# A nanobody interface on a Sistotremastrum DRBM domain-containing protein

The surface covered by the binder, a nanobody (VHH), consisted mainly of strands and adjoining loops of the target, a DRBM domain-containing protein from Sistotremastrum. It mixed hydrophobic side chains with polar and charged ones. All structures were modelled, and the effect of each replacement on binding was computed rather than measured.

Target sequence: MPGQTEWQRFQALIRAHQFQTDDYLNKLNELAQQNHINLTWNDTSDGPSHDKLWQSYPTVGGEALGKFLQAAANRQAARGLSAREVYSQIRGL

Starting nanobody: EVQLVESGGGVVQPGGSLRLSCVASRIISRIYSMAWYRQTPGNQRDWLATITRRGTTFYADSVKGRFTVSRDNAKNTVYLQMNSLRPEDTALYYCRDPVYNYWGQGTLVTVSS

Residues were numbered sequentially along each chain, without an antibody numbering scheme. In the starting model, Y32 of CDR1 lay against target D46 and L53, and binder S33 hydrogen-bonded to target Q55. In CDR2, R53 formed a salt bridge with target D46, R54 bonded to the backbone of target S45, and F58 covered target Y57, A64 and G66. Framework W47 rested on target K67, and V99 of CDR3 on target L53 and A71.

Each variant carried one replacement in the nanobody and was compared with the reference, the best design up to that point, initially the starting sequence.

## CDR2 and CDR1 along the strands and loops

Replacing F with H at position 58, in CDR2, made predicted binding weaker. Histidine kept the packing on target Y57, A64 and G66 and added a hydrogen bond to the A64 backbone. That bond apparently did not make up for a smaller, more polar ring on this largely nonpolar patch.

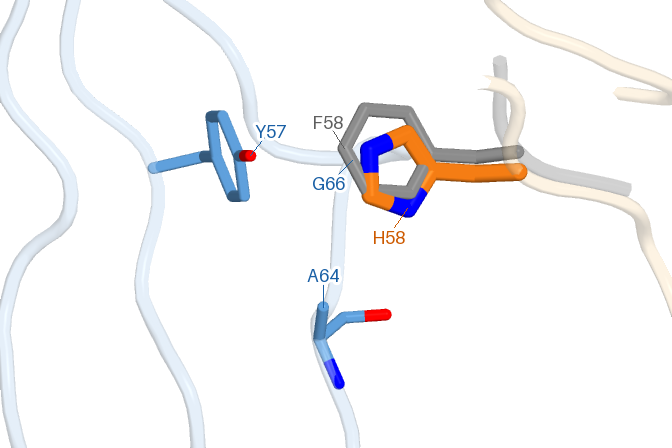
F to H at position 58 beside target Y57, A64 and G66, with the old side chain in gray, the new one in orange and target residues in blue. Here and below, any dashes link polar atoms that lie close in one sampled model; the text follows the consensus of the predictions, so the two can differ.

With R to T at position 30, in CDR1, predicted binding was essentially unchanged. Arginine had only grazed the target loop at G47 and P48, and threonine made no persistent contact, so there was probably little to lose. The reference kept R30.

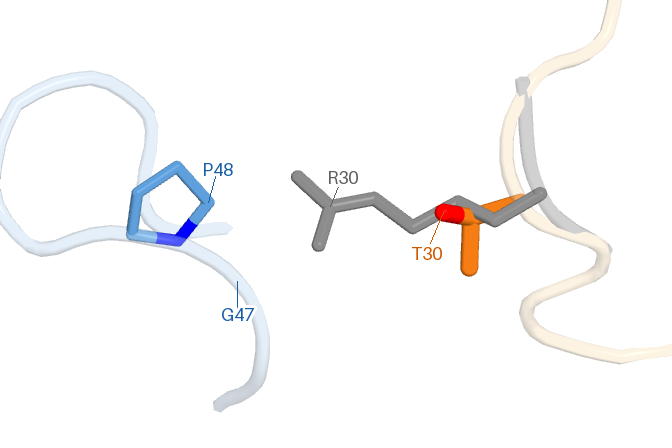
R to T at position 30, with target G47 and P48.

T to L at position 52, in CDR2, reduced predicted binding. Leucine packed against target L69, which threonine had scarcely reached. Pairing hydrophobic side chains is often favorable, and the contacts did not explain the decline.

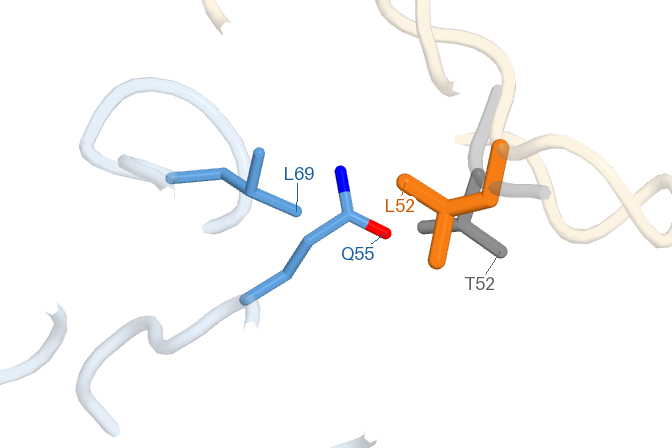
T to L at position 52, with target Q55 and L69.

Predicted binding was also weaker for T to I at position 52. Isoleucine likewise settled against target L69, and a salt bridge appeared elsewhere between binder R96 and target E85. Together, the leucine and isoleucine variants suggested that this position was poorly suited to hydrophobic bulk. The starting design remained the reference.

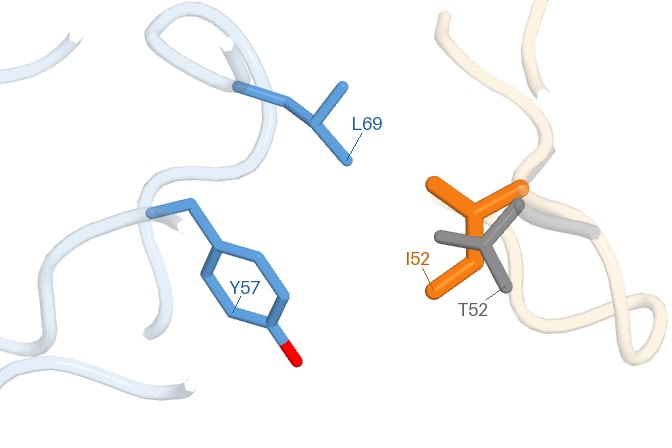
T to I at position 52, with target Y57 and L69.

## CDR3 and CDR2 on either side of target L69

P to R at position 98, in CDR3, made predicted binding much stronger. Proline had only brushed target L69 and Q70. Arginine packed on L69, hydrogen-bonded to Q70 through both backbone and side chain, paired its backbone with that of A71, and formed a salt bridge with the helix residue E85. Elsewhere, binder T50 gained a hydrogen bond to the backbone of target G66, and binder N101 one to target Q70. Arginine probably suited the site by combining a long, positively charged side chain with the backbone NH that proline lacks. This variant became the reference.

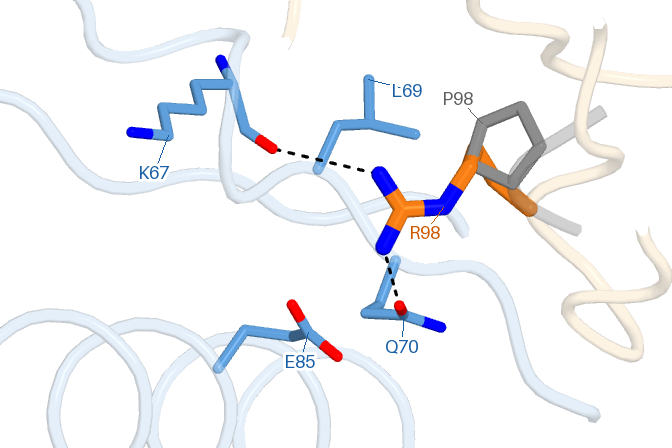
P to R at position 98, with target K67, L69, Q70 and E85.

On that background, T to D at position 52 improved predicted binding. Threonine had made only glancing contact with target Q55 and L69, whereas aspartate lay against Q55 and hydrogen-bonded to it. A carboxylate can accept a bond from the glutamine amide, which leucine and isoleucine side chains cannot, so Q55 appeared to be the more useful partner here. D52 joined R98 in the reference.

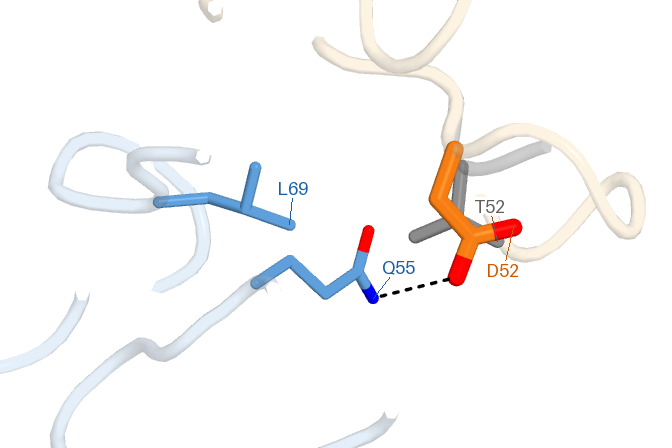
T to D at position 52, with target Q55 and L69.

## The patches around target Y57 and L53

Predicted binding fell sharply with F to L at position 58. Phenylalanine had rested on target Y57 and G66, but the leucine variant could not be placed reliably on the target. Hydrophobicity alone seemed insufficient, perhaps because a branched side chain cannot lie against a tyrosine and a glycine as a flat ring can.

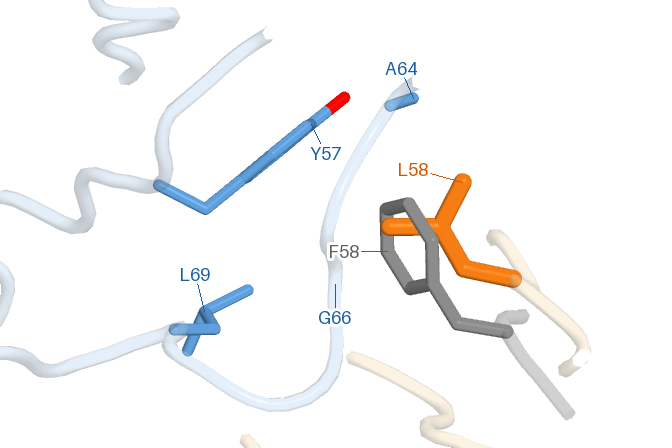
F to L at position 58, with target Y57, A64, G66 and L69.

Y to D at position 32, in CDR1, left predicted binding about the same. Tyrosine had packed on target L53, while aspartate only skimmed L53 and A71. Binder R30 and R53 also lost their salt bridges to target D51 and D46, respectively, and binder V99 lost its packing on L53. Why these losses cost so little was unclear, and Y32 was retained.

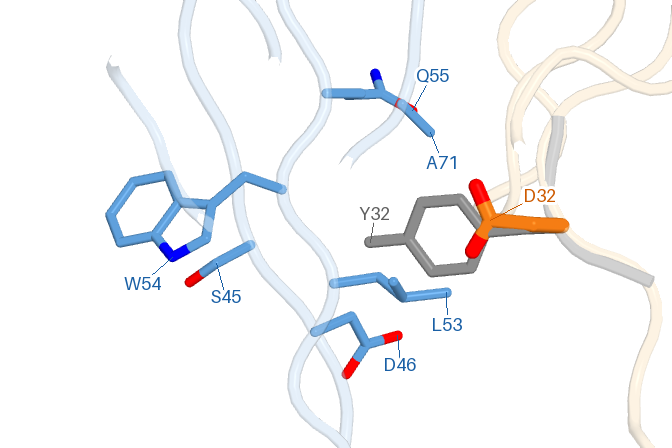
Y to D at position 32, with target S45, D46, L53, W54, Q55 and A71.

The variant with F to E at position 58 had much weaker predicted binding. It yielded no dependable bound arrangement, so its contacts could not be assigned. Glutamate removed the ring that had covered target Y57 and G66 and introduced a charge. The smaller penalty for histidine, although seen on an earlier background, was consistent with a need for an aromatic side chain.

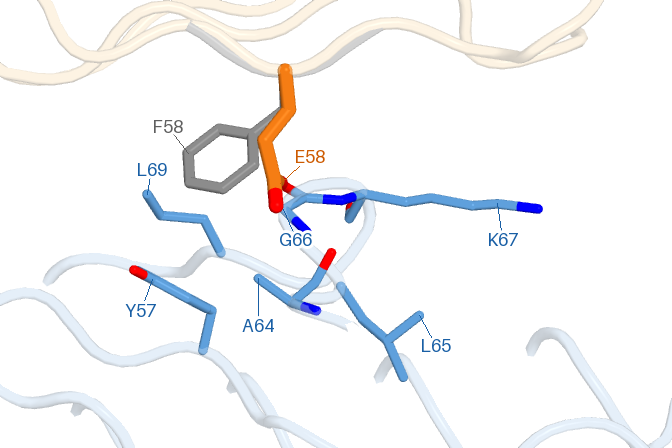
F to E at position 58, with the variant superimposed on the earlier design's pose and target Y57, A64, L65, G66, K67 and L69 drawn.

## CDR3 near the helix and CDR1 near target D51 and L53

R to G at position 98 greatly reduced predicted binding. Glycine preserved the backbone pairing with target A71 but gave up the contacts with L69, Q70 and E85. Binder S33 also lost its bond to target Q55, and binder T50 and V99 no longer packed on target L69 and L53, respectively. The benefit of arginine therefore seemed to require its side chain, beyond the mere removal of proline.

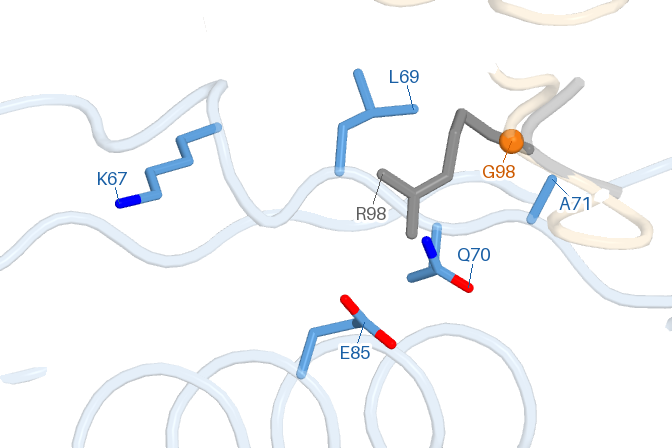
R to G at position 98, with target K67, L69, Q70, A71 and E85.

For Y to W at position 32, predicted binding was comparable to that of the reference. The larger ring kept the contact with target L53 and extended to D46, while binder R98 lost its hydrogen bonds to target Q70. These changes may have offset each other, or both may have mattered little. Tryptophan was not adopted.

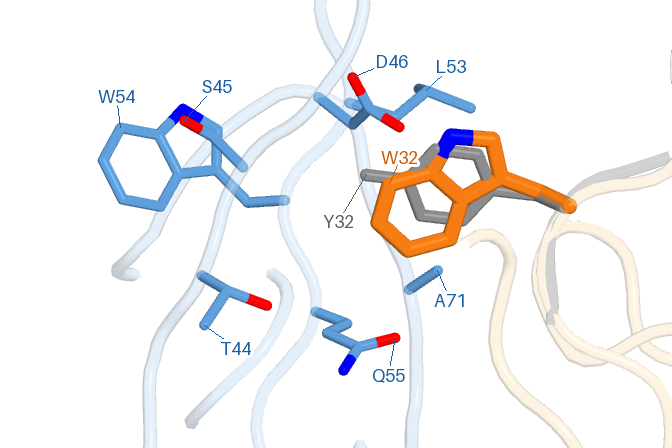
Y to W at position 32, with target T44, S45, D46, L53, W54, Q55 and A71.

R to K at position 30 had no appreciable effect on predicted binding. In this reference, arginine formed a salt bridge with target D51 and bonded to its backbone, whereas lysine made only marginal contact with it. Such interactions at the rim of an interface compete with water and may contribute little, in keeping with the threonine result. R30 stayed in place.

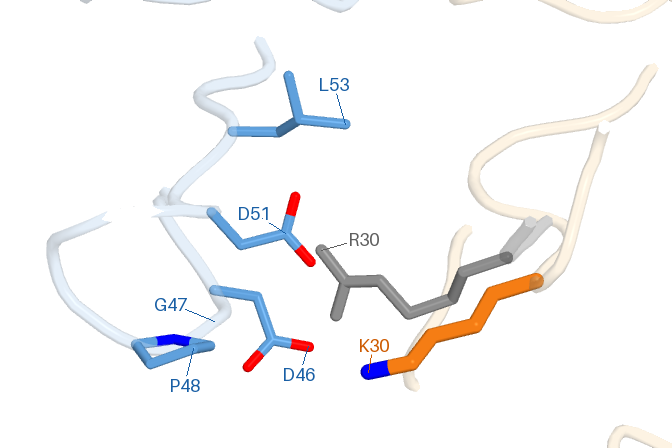
R to K at position 30, with target D46, G47, P48, D51 and L53.

Exchanging R for N at position 98 gave weaker predicted binding. Asparagine still packed on target L69 and paired with the A71 backbone, and it added a hydrogen bond to the L69 backbone. The bonds to Q70 and the salt bridge to E85 disappeared, as did the bridge from binder R30 to target D51. A short, neutral amide apparently replaced only part of what arginine supplied.

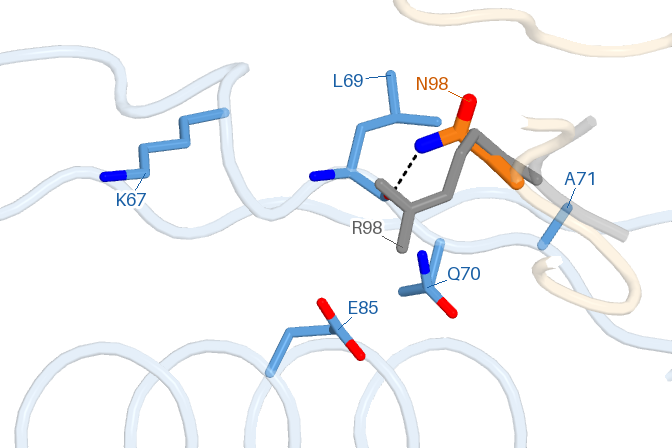
R to N at position 98, with target K67, L69, Q70, A71 and E85.

R to E at position 96, in CDR3, caused a large drop in predicted binding. Arginine had formed a salt bridge with target E85, and glutamate held no lasting contact. Binder D52 also disengaged from target Q55, and binder T50 from target L69. Reversing the charge probably turned attraction to E85 into repulsion and unsettled the wider interface.

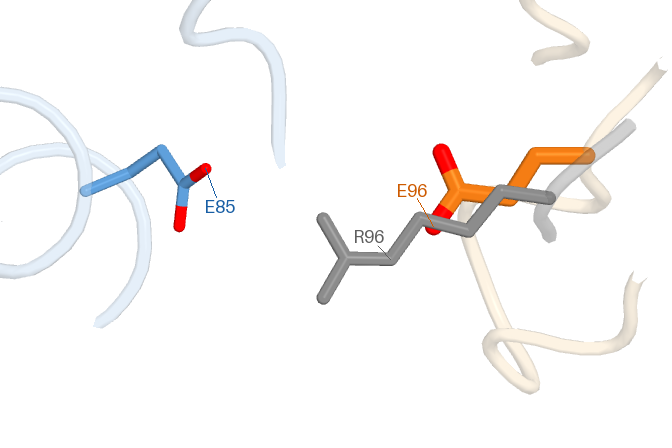
R to E at position 96, with target E85.

Predicted binding held steady with Y to H at position 32. Histidine packed on target L53 as tyrosine had. With aspartate and tryptophan also tolerated, the position appeared insensitive to side-chain size and polarity. The reference was left as it was.

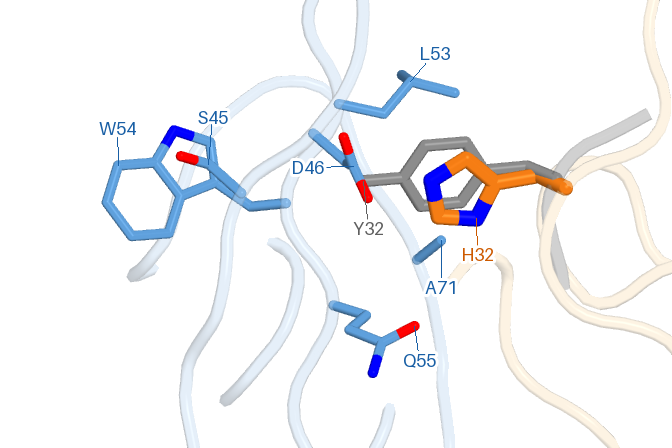
Y to H at position 32, with target S45, D46, L53, W54, Q55 and A71.

## CDR2 on the T44 strand and CDR3 beside E85

R to Y at position 53, in CDR2, gave stronger predicted binding. Arginine had lain against target D46 and formed a salt bridge with it. Tyrosine spread across target T44, D46 and Q55 and hydrogen-bonded to T44 and the S45 backbone. A broad ring with a hydroxyl group plausibly fitted this polar strand surface better than an exposed ion pair did. The gain came although binder R30 lost its bridge to target D51 and binder R98 its bonds to target Q70. Y53 was carried forward into the reference.

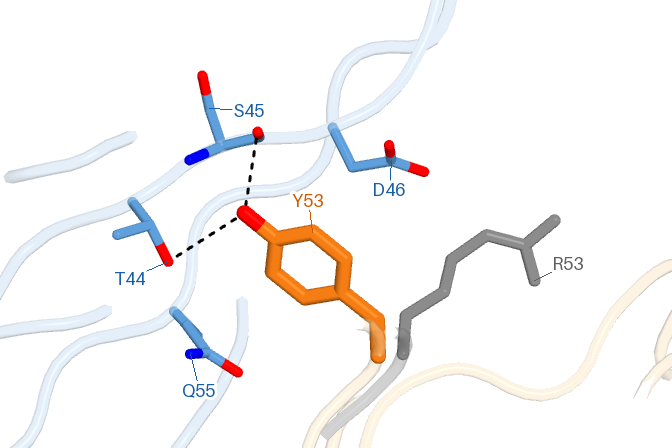
R to Y at position 53, with target T44, S45, D46 and Q55.

With R to D at position 98, predicted binding was greatly reduced. Aspartate retained the packing on target L69 and the backbone pairing with A71, but the salt bridge to E85 was gone. Binder T50 also lost its contacts with target G66 and L69. The penalty exceeded that of the similarly sized asparagine on the previous reference, suggesting that negative charge near E85 was itself unfavorable.

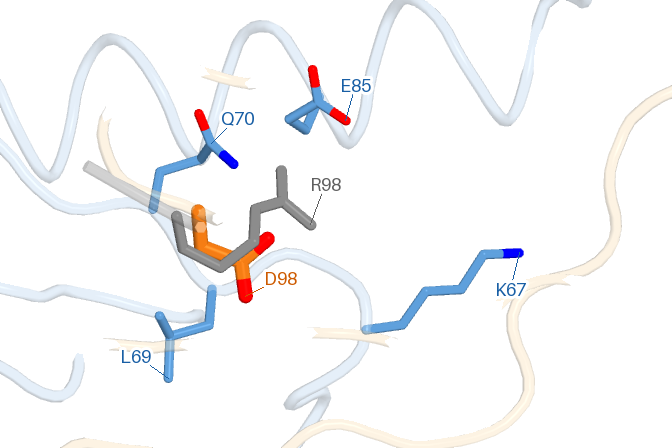
R to D at position 98, with target K67, L69, Q70 and E85.

R to W at position 54, in CDR2, weakened predicted binding substantially. Arginine had only lightly contacted target T44, Q55 and Y57, while tryptophan packed on the loop at G47 and P48. Binder Y32 gained contact with G47, and binder R30 moved onto target P48, exchanging its salt bridge with D46 for one with D51. Binder Y53 lost both its packing and its hydrogen bond at target T44. The bulky ring may have drawn the nanobody toward the loop at the expense of its fit on the strand.

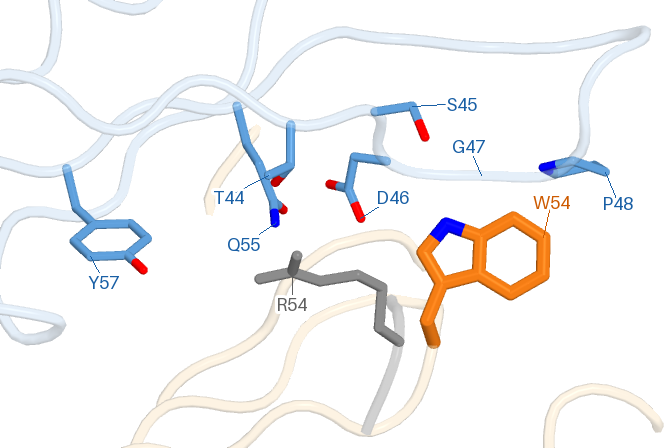
R to W at position 54, with target T44, S45, D46, G47, P48, Q55 and Y57.

## The complete interface

The best design combined P to R at position 98, T to D at position 52 and R to Y at position 53. Its predicted binding was much stronger than that of the starting nanobody, and its interface was modelled with confidence.

Final nanobody: EVQLVESGGGVVQPGGSLRLSCVASRIISRIYSMAWYRQTPGNQRDWLATIDYRGTTFYADSVKGRFTVSRDNAKNTVYLQMNSLRPEDTALYYCRDRVYNYWGQGTLVTVSS

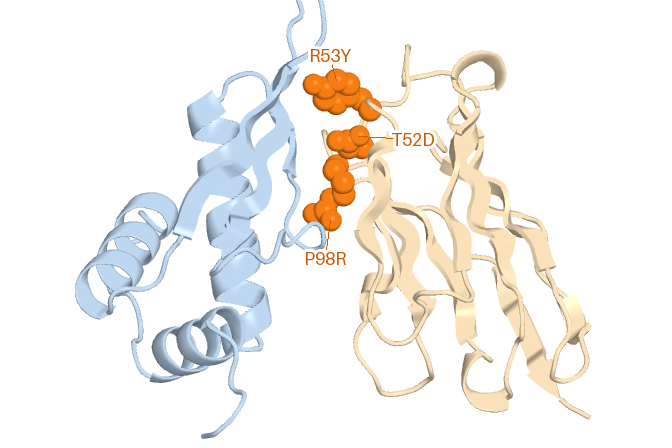
The whole final complex, with the target in pale blue, the binder in pale orange and side chains that differ from the start as orange spheres.

The predictions favored an interface carried by CDR2 and CDR3. In CDR3, they called for arginine at position 98, long enough to lie on target L69 and reach E85, and for keeping R96. Acidic residues at either position were strongly disfavored, and the shorter neutral residues tried at position 98 also fell short.

In CDR2, the predictions favored phenylalanine at position 58 against target Y57 and G66, a small hydrogen-bond acceptor such as aspartate at position 52 for target Q55, and tyrosine at position 53 across target T44, S45 and D46. They argued against losing the ring or adding polarity at position 58, against leucine or isoleucine at position 52, and against tryptophan at position 54. CDR1 positions 30 and 32 tolerated every replacement tried, without predicted gain, and appeared to offer the most freedom.